Mutating a nanobody against an Hpt domain protein

The target was an Hpt domain protein from an unclassified Methyloversatilis: MPPDSDIAANPVIDAVRIDDLRALLGDALDDILRTWLEDAPAGLAAARRAGQAGEPDALIKAIHGVKGSAGNVGAIELSEVSGVLERRLKRADPALDLDAELTRLDTCYTRAACHIRTLIRS

The starting binder was a nanobody (VHH): QVQLVESGGGLVQPGGSLRLSCAASGFTVDDHLMTWVRQAPGKGPEWIAVILGGIPVPRTDSTKGRFTISRDNAKNTLYLQMTSLKPEDTALYYCAKDYLRRYPNYYRGPGTQVTVSS

Predicted complex (target, then binder):
Amino acid sequence: MPPDSDIAANPVIDAVRIDDLRALLGDALDDILRTWLEDAPAGLAAARRAGQAGEPDALIKAIHGVKGSAGNVGAIELSEVSGVLERRLKRADPALDLDAELTRLDTCYTRAACHIRTLIRS
Amino acid sequence: QVQLVESGGGLVQPGGSLRLSCAASGFTVDDHLMTWVRQAPGKGPEWIAVILGGIPVPRTDSTKGRFTISRDNAKNTLYLQMTSLKPEDTALYYCAKDYLRRYPNYYRGPGTQVTVSS
Repeated sequence: MPPDSDIAANPVIDAVRIDDLRALLGDALDDILRTWLEDAPAGLAAARRAGQAGEPDALIKAIHGVKGSAGNVGAIELSEVSGVLERRLKRADPALDLDAELTRLDTCYTRAACHIRTLIRS
Repeated sequence: QVQLVESGGGLVQPGGSLRLSCAASGFTVDDHLMTWVRQAPGKGPEWIAVILGGIPVPRTDSTKGRFTISRDNAKNTLYLQMTSLKPEDTALYYCAKDYLRRYPNYYRGPGTQVTVSS
């Protein structure tokens, strides 16, 4: 049987989206990708701080930002895992291990960053 | 249901300024590629400006330095600030969500007419 990888294990990068963005934006895409690489860790850090402070609205807002910015640049794995976490937070899922989930997002970011650095031309 | 409604167009003299608005509902503008496109009679669509990830990207040499795209996430609204308007800027201006060649699920509004005439 084929492995169950297509829904539960999104590709790290949405290559079709990246290609279409390059066609639309030309060299400006490199600036967008660099900005995302620099800013996304701050978004993850903000989520961790909000969690430590017991501030659920700020936590949800930070995770929403990570999901959106990752999706915009084609970091689909990070975006999808962030979306799942956002939904669990909104319903106050009692089974949620927040530290484990935030560590999972850090790992997704690291994979996405490795890929995105290969896409920058300048 | 996704809706985009443009406003702010009108008749303006050369050298004038306008700010177009695009009110969005049914989705969050922050999460998507948003574009302003114009179409003059008898011409194909021209992509004017794009905003993605909070980063505005002007698209054409003919509007370079004169048009600025922005958004207000709290109002879920996209803007196009136009300055130093010229007769060749006369067109129907509309905003679009996720308008990429191989992503057929894009939406646009009905547009707002800008007419630049002395």

The site was mostly helical. Target residues Leu21, Leu24, Leu25, Ala28, Ile32 and Thr35 formed a largely hydrophobic surface, covered by the binder's framework Trp47, CDR2 residues Val50, Ile55, Val57 and Arg59, and CDR3 residue Leu100. A charged stretch of the target, with Asp14, Arg17, Asp19 and Asp20, faced binder Arg102 and Tyr103 in CDR3. Target His64 and Asn72 met binder Asp31 in CDR1 and Leu52 in CDR2, respectively. Numbering is sequential along each chain and follows no antibody scheme.

All structures and changes in binding described here were computed, and none was measured. Each candidate carried mutations made in the parent, meaning the best binder up to that point, and was compared with it.

Candidate 1. Val57Phe + Arg102Lys weakened the modelled interaction. In the parent, Val57 rested against target Leu25 and Ala28, while Arg102 touched target Val16 and formed salt bridges with Asp19 and Asp20. Phenylalanine needs more room than valine, and lysine keeps arginine's charge with a different hydrogen-bonding geometry. The candidate could not be placed reliably on the target, and neither mutation could be singled out.

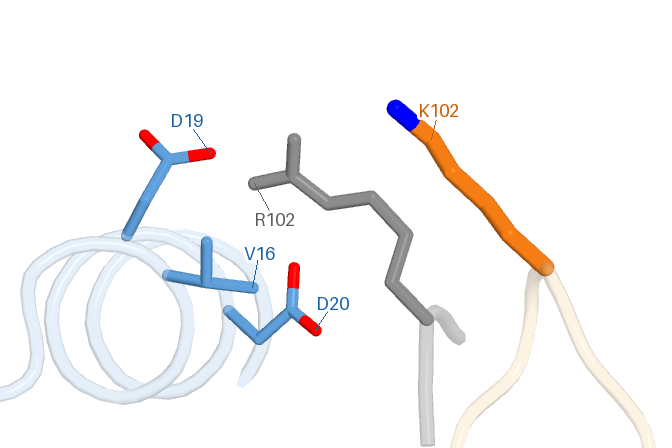
Arg102Lys is overlaid on the parent's pose, with the old side chain in gray, the new one in orange and target Val16, Asp19 and Asp20 in blue. Only one of the repeated predictions is pictured each time, with dashes for its possible hydrogen bonds; the description keeps to bonds found in a majority of the models.

Candidate 2. With Asp30Tyr + Leu52Thr, the predicted interaction became weaker. Binder Asp30 had made no lasting contact, whereas Leu52 had lain against target Asn72. A shorter, more polar side chain at 52 may have cost packing, but the new binding arrangement was uncertain and the tyrosine could also have contributed.

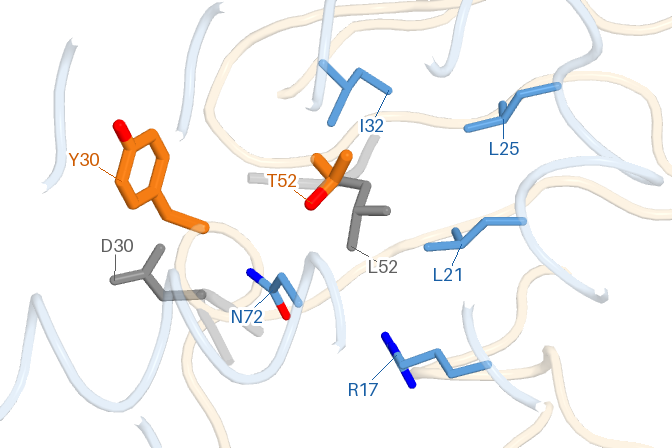
Asp30Tyr + Leu52Thr is shown with target Arg17, Leu21, Leu25, Ile32 and Asn72.

Candidate 3. Asp31Tyr + Leu100Tyr left the modelled interaction about the same, and the parent was kept. Binder position 31 traded a hydrogen bond to target His64 for packing against His64, Gly65 and Gly68. Tyr100 still met target Asp20 and Leu21 but reached Arg17 in place of Leu24. Meanwhile, binder Arg102 lost its packing on target Val16 and Asp20 and its backbone hydrogen bond to Asp20, so gains and losses may have cancelled.

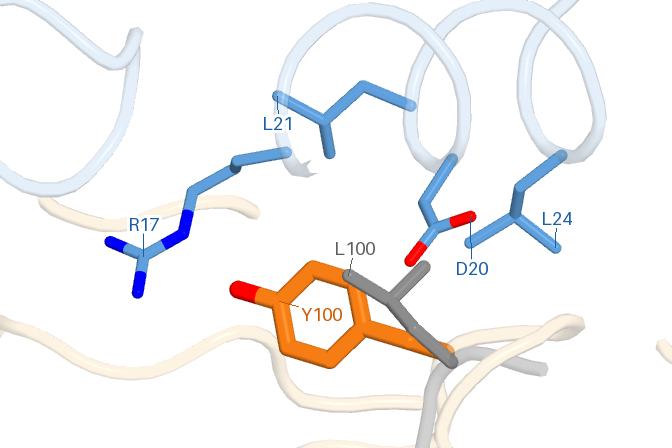
Leu100Tyr is shown with target Arg17, Asp20, Leu21 and Leu24.

Candidate 4. Leu52Thr alone made the computed interaction weaker, showing that it needed no help from Asp30Tyr to do so. No dependable pose revealed what became of the contact with target Asn72. The position plausibly needed leucine's longer, nonpolar side chain.

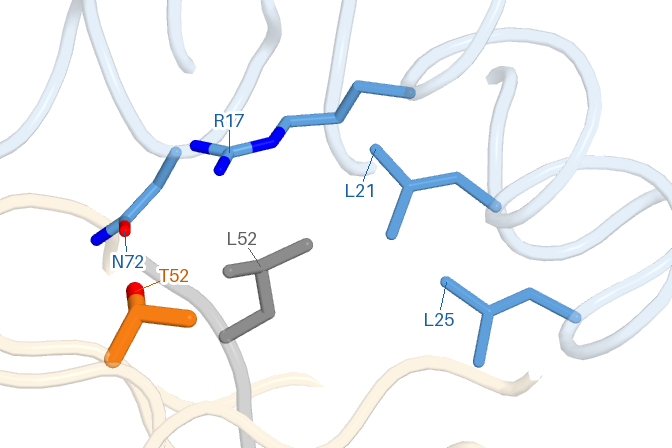
Leu52Thr is shown with target Arg17, Leu21, Leu25 and Asn72.

Candidate 5. Val50Leu + Leu100Thr gave a weaker modelled interaction. Val50 had packed against target Leu24 and Leu25, and Leu100 against target Asp20, Leu21 and Leu24. Extra bulk at 50 or lost hydrophobic reach at 100 could have disturbed this patch, but the complex was too uncertain to tell.

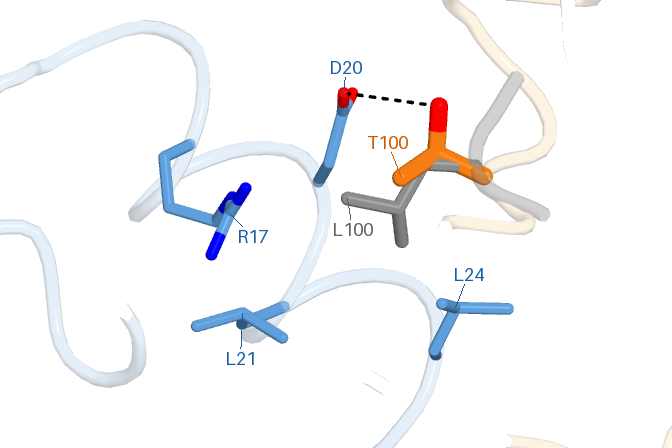
Leu100Thr appears with target Arg17, Asp20, Leu21 and Leu24.

Candidate 6. After Leu52Asp + Leu100Val, the predicted interaction was much weaker, and no trustworthy pose emerged. Both mutations shortened leucines that had touched the target, around its Asn72 and Leu21 respectively. Aspartate also brought a charge, which is costly to bury without a partner, although its share of the loss was not isolated.

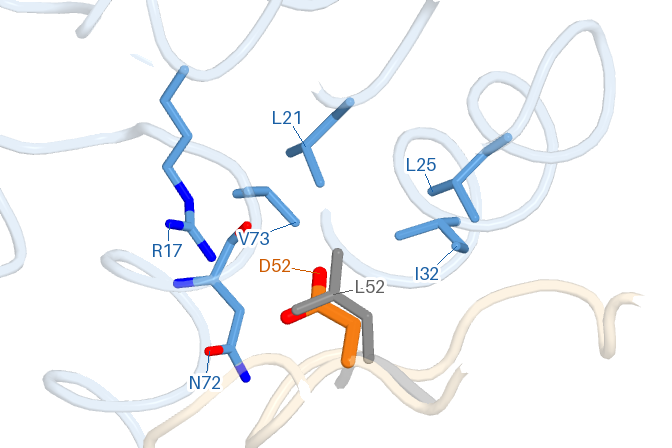
Leu52Asp is overlaid on the parent's pose, with target Arg17, Leu21, Leu25, Ile32, Asn72 and Val73.

Candidate 7. Ile55Val made no appreciable difference to the modelled interaction and was not carried forward. Valine, one carbon smaller, kept the contact with target Thr35 and gave up the one with Ile32. Reaching Ile32 from this position therefore seemed to matter little.

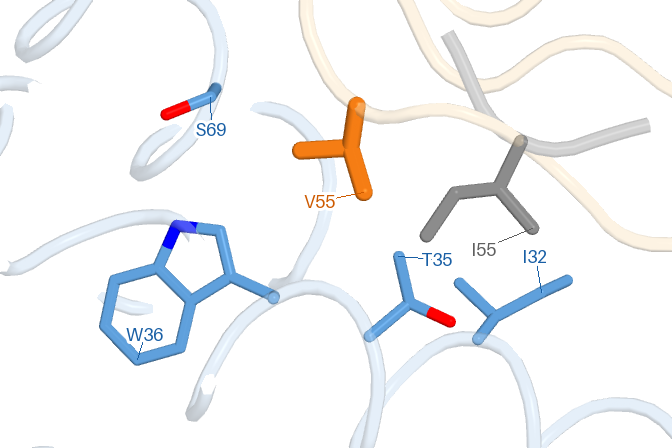
Ile55Val is shown with the parent overlaid on the candidate's pose, beside target Ile32, Thr35, Trp36 and Ser69.

Candidate 8. With Asp31Gly, the computed interaction held roughly steady, so the parent stayed. The hydrogen bond to target His64 disappeared, and glycine only grazed target Asn72. That bond probably contributed little, as is common when water can satisfy the same polar groups.

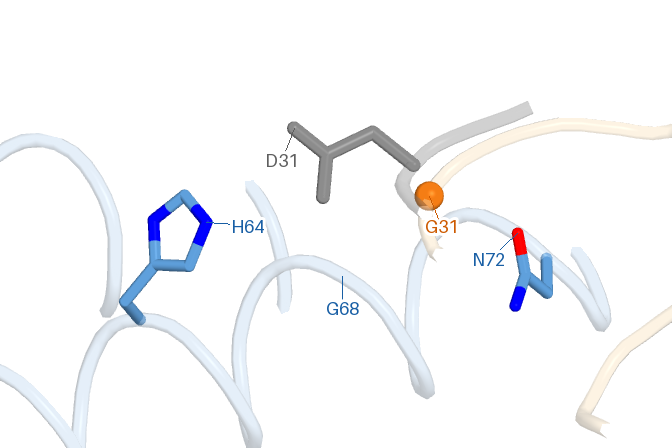
Asp31Gly is shown with target His64, Gly68 and Asn72.

Candidate 9. Gly53Leu + Pro104Leu made the modelled interaction much stronger, and this candidate became the parent. Gly53 in CDR2 had had no stable contact, but Leu53 packed against target Ile32, Trp36, Ser69 and Val73. Position 104 in CDR3 made no consistent contact before or after, while binder Arg101 gained a salt bridge to target Asp19. Covering an unused, mostly hydrophobic patch was the likeliest explanation. However, the mutations were never separated, and replacing proline may also have helped by reshaping CDR3.

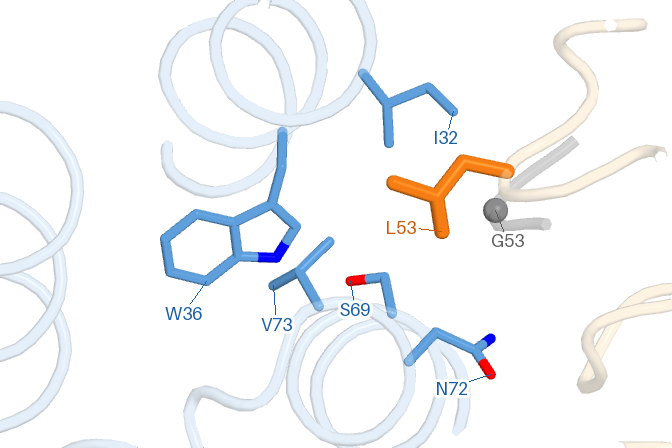
Gly53Leu is shown with target Ile32, Trp36, Ser69, Asn72 and Val73.

Candidate 10. Leu52Ala greatly weakened the predicted interaction. In the new parent, Leu52 touched target Ile32 and Asn72, whereas alanine scarcely reached Ile32. Binder Leu33 and Leu100 also lost contact with target Leu24, and Arg101 lost its salt bridge to target Asp19. Since alanine is also nonpolar, the result suggested that leucine's size mattered, perhaps in seating the neighbouring loops.

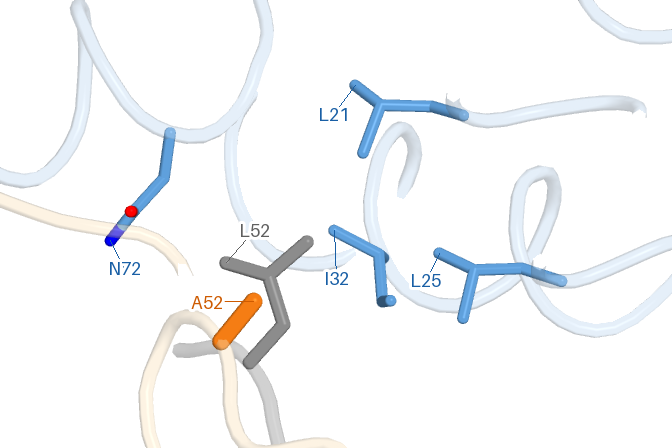
Leu52Ala appears with target Leu21, Leu25, Ile32 and Asn72.

Candidate 11. Arg59Trp produced a weaker modelled interaction. Both side chains packed against target Leu24, but only arginine hydrogen-bonded to its backbone. The rigid aromatic ring apparently could not replace a flexible donor able to reach the main chain.

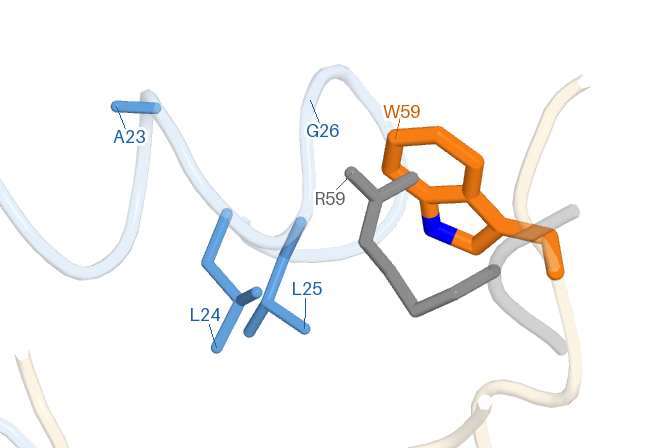
Arg59Trp is shown with target Ala23, Leu24, Leu25 and Gly26.

Candidate 12. With Ile55Leu + Arg102Thr, the computed interaction weakened. Leu55 retained the contacts with target Ile32 and Thr35. Thr102 kept the packing on target Val16 and Asp20 and the backbone hydrogen bond, but exchanged the salt bridges for a side-chain hydrogen bond to Asp20. Binder Arg101 also lost its bridge to target Asp19. The contacts did not establish whether the altered shape at 55 or the threonine was responsible.

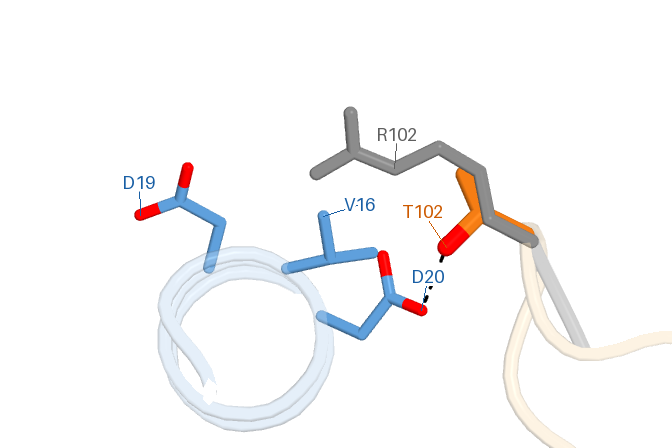
Arg102Thr is shown with target Val16, Asp19 and Asp20.

Candidate 13. His32Tyr left the modelled interaction essentially unchanged and was not adopted. Either ring at this CDR1 position merely brushed target Asn72. Binder Leu33 lost contact with target Leu24, and binder Arg101 its salt bridge to target Asp19, which suggested that neither was essential.

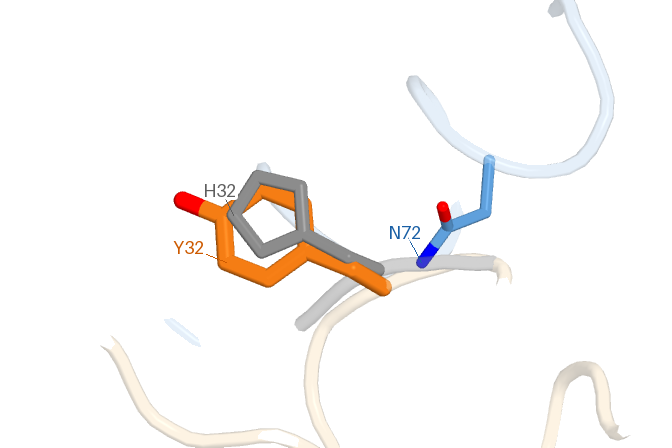
His32Tyr is shown with target Asn72.

Candidate 14. Leu52Thr + Tyr103Trp made the predicted interaction far weaker. Thr52 still touched target Ile32 but no longer Asn72. Tyr103 had hydrogen-bonded to target Asp14 and the Arg17 backbone and packed against Arg17, while tryptophan, which lacks the hydroxyl, only skimmed Asp20. Binder Asp31 also lost a backbone hydrogen bond to target Asn72, and Leu53 its contact with target Ile32. Leu52Thr had been unfavorable alone in the earlier parent, so the tryptophan's share remained unclear.

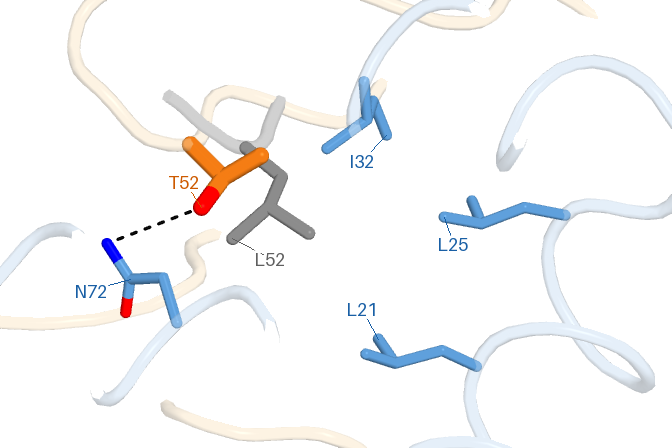
Leu52Thr appears with target Leu21, Leu25, Ile32 and Asn72.

Candidate 15. Arg102Ser strengthened the modelled interaction and was carried into a new parent. Serine kept the backbone hydrogen bond to target Asp20 and added one from its hydroxyl, while giving up arginine's packing and salt bridges. Binder Leu100 lost contact with target Leu24, and Arg101 its bridge to target Asp19. The contacts alone did not explain the gain. Possibly a small hydroxyl side chain bound Asp20 at less cost in flexibility and desolvation than arginine. If so, the threonine of candidate 12 either fitted less well or was masked by Ile55Leu.

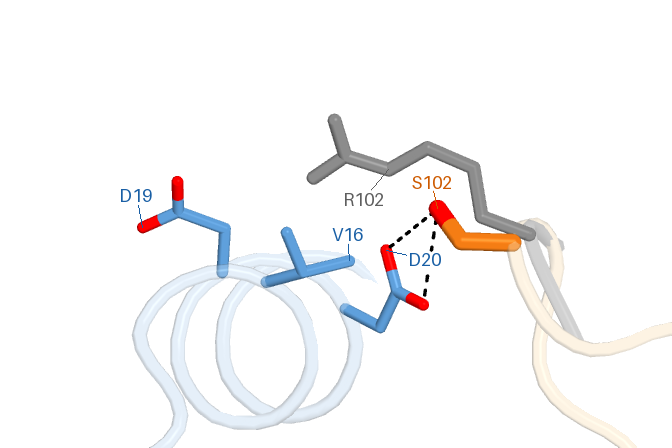
Arg102Ser is shown with target Val16, Asp19 and Asp20.

Candidate 16. Ser102Arg + Tyr103Arg led to a weaker computed interaction. Both arginines formed salt bridges with target Asp20, but the hydrogen bonds from Ser102 to that residue and from Tyr103 to target Asp14 vanished. Binder Leu100 also stopped packing against target Arg17 and Leu21, as did binder Arg101 against Asp20. Adjacent arginines may have competed for the same carboxylate, though undoing Arg102Ser could itself have explained the result.

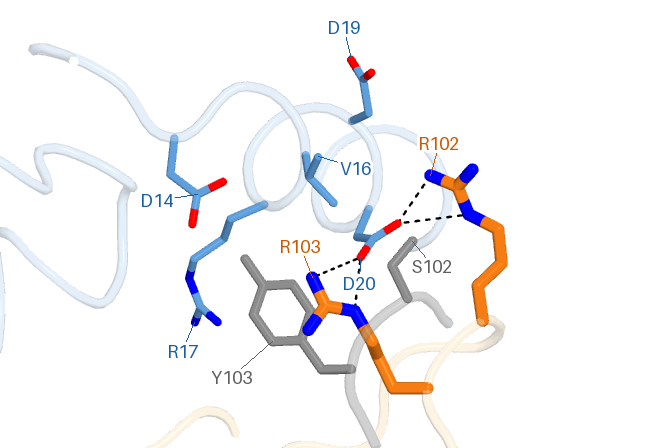
Ser102Arg + Tyr103Arg is shown with target Asp14, Val16, Arg17, Asp19 and Asp20.

Candidate 17. With Leu100Ile, the modelled interaction grew weaker. Leucine had lain against target Arg17, Asp20 and Leu21, but isoleucine kept only Asp20, and binder Leu53 lost contact with target Val73. Because these residues are isomers, shape was the likely cause. Isoleucine branches next to the backbone, like the threonine and valine in candidates 5 and 6, and unlike the tyrosine tolerated in candidate 3.

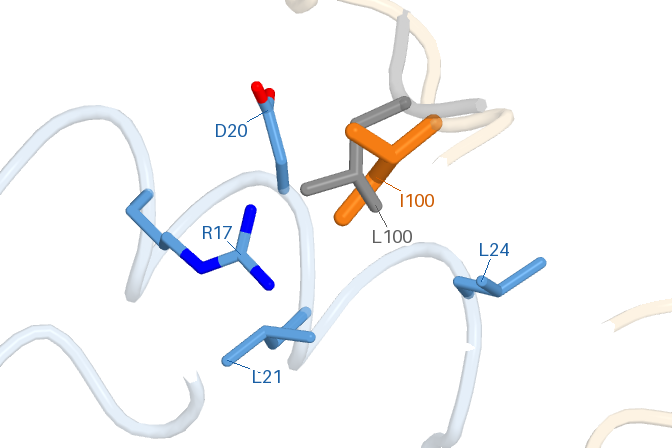
Leu100Ile is shown with target Arg17, Asp20, Leu21 and Leu24.

The best design overall was candidate 15, which carried Gly53Leu + Arg102Ser + Pro104Leu and had a much stronger predicted interaction than the starting nanobody: QVQLVESGGGLVQPGGSLRLSCAASGFTVDDHLMTWVRQAPGKGPEWIAVILLGIPVPRTDSTKGRFTISRDNAKNTLYLQMTSLKPEDTALYYCAKDYLRSYLNYYRGPGTQVTVSS

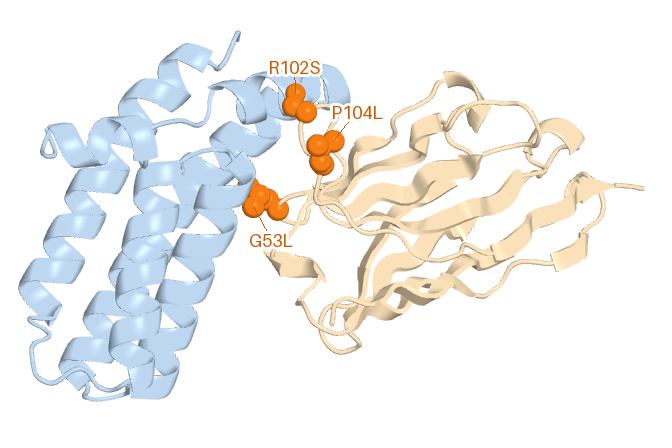
The final complex is shown with the target in pale blue, the binder in pale orange and the side chains from Gly53Leu + Arg102Ser + Pro104Leu as orange spheres.

For this target, the predictions favored a broad hydrophobic face centred on CDR2. Binder Leu52, against target Ile32 and Asn72, did better than every smaller or more polar replacement. Binder Leu53 covered target Ile32, Trp36, Ser69 and Val73, although its benefit was seen only together with Leu104. Binder Leu33, Trp47, Val50 and Val57 covered the region around target Leu24 and Leu25, and position 55 accepted isoleucine or valine. At 59, arginine, with its hydrogen bond to the target Leu24 backbone, was preferred to tryptophan.

In CDR3, the predictions favored leucine over isoleucine at 100 and a small hydrogen-bonding serine at 102, facing target Asp20. Tyr103 kept its hydrogen bond to target Asp14 but was never varied alone, while CDR1 positions 31 and 32 tolerated change without gain. The changes that the predictions disfavored were shrinking residue 52, branching near the backbone at 100, and adding arginines to CDR3, even though the opposing surface was acidic.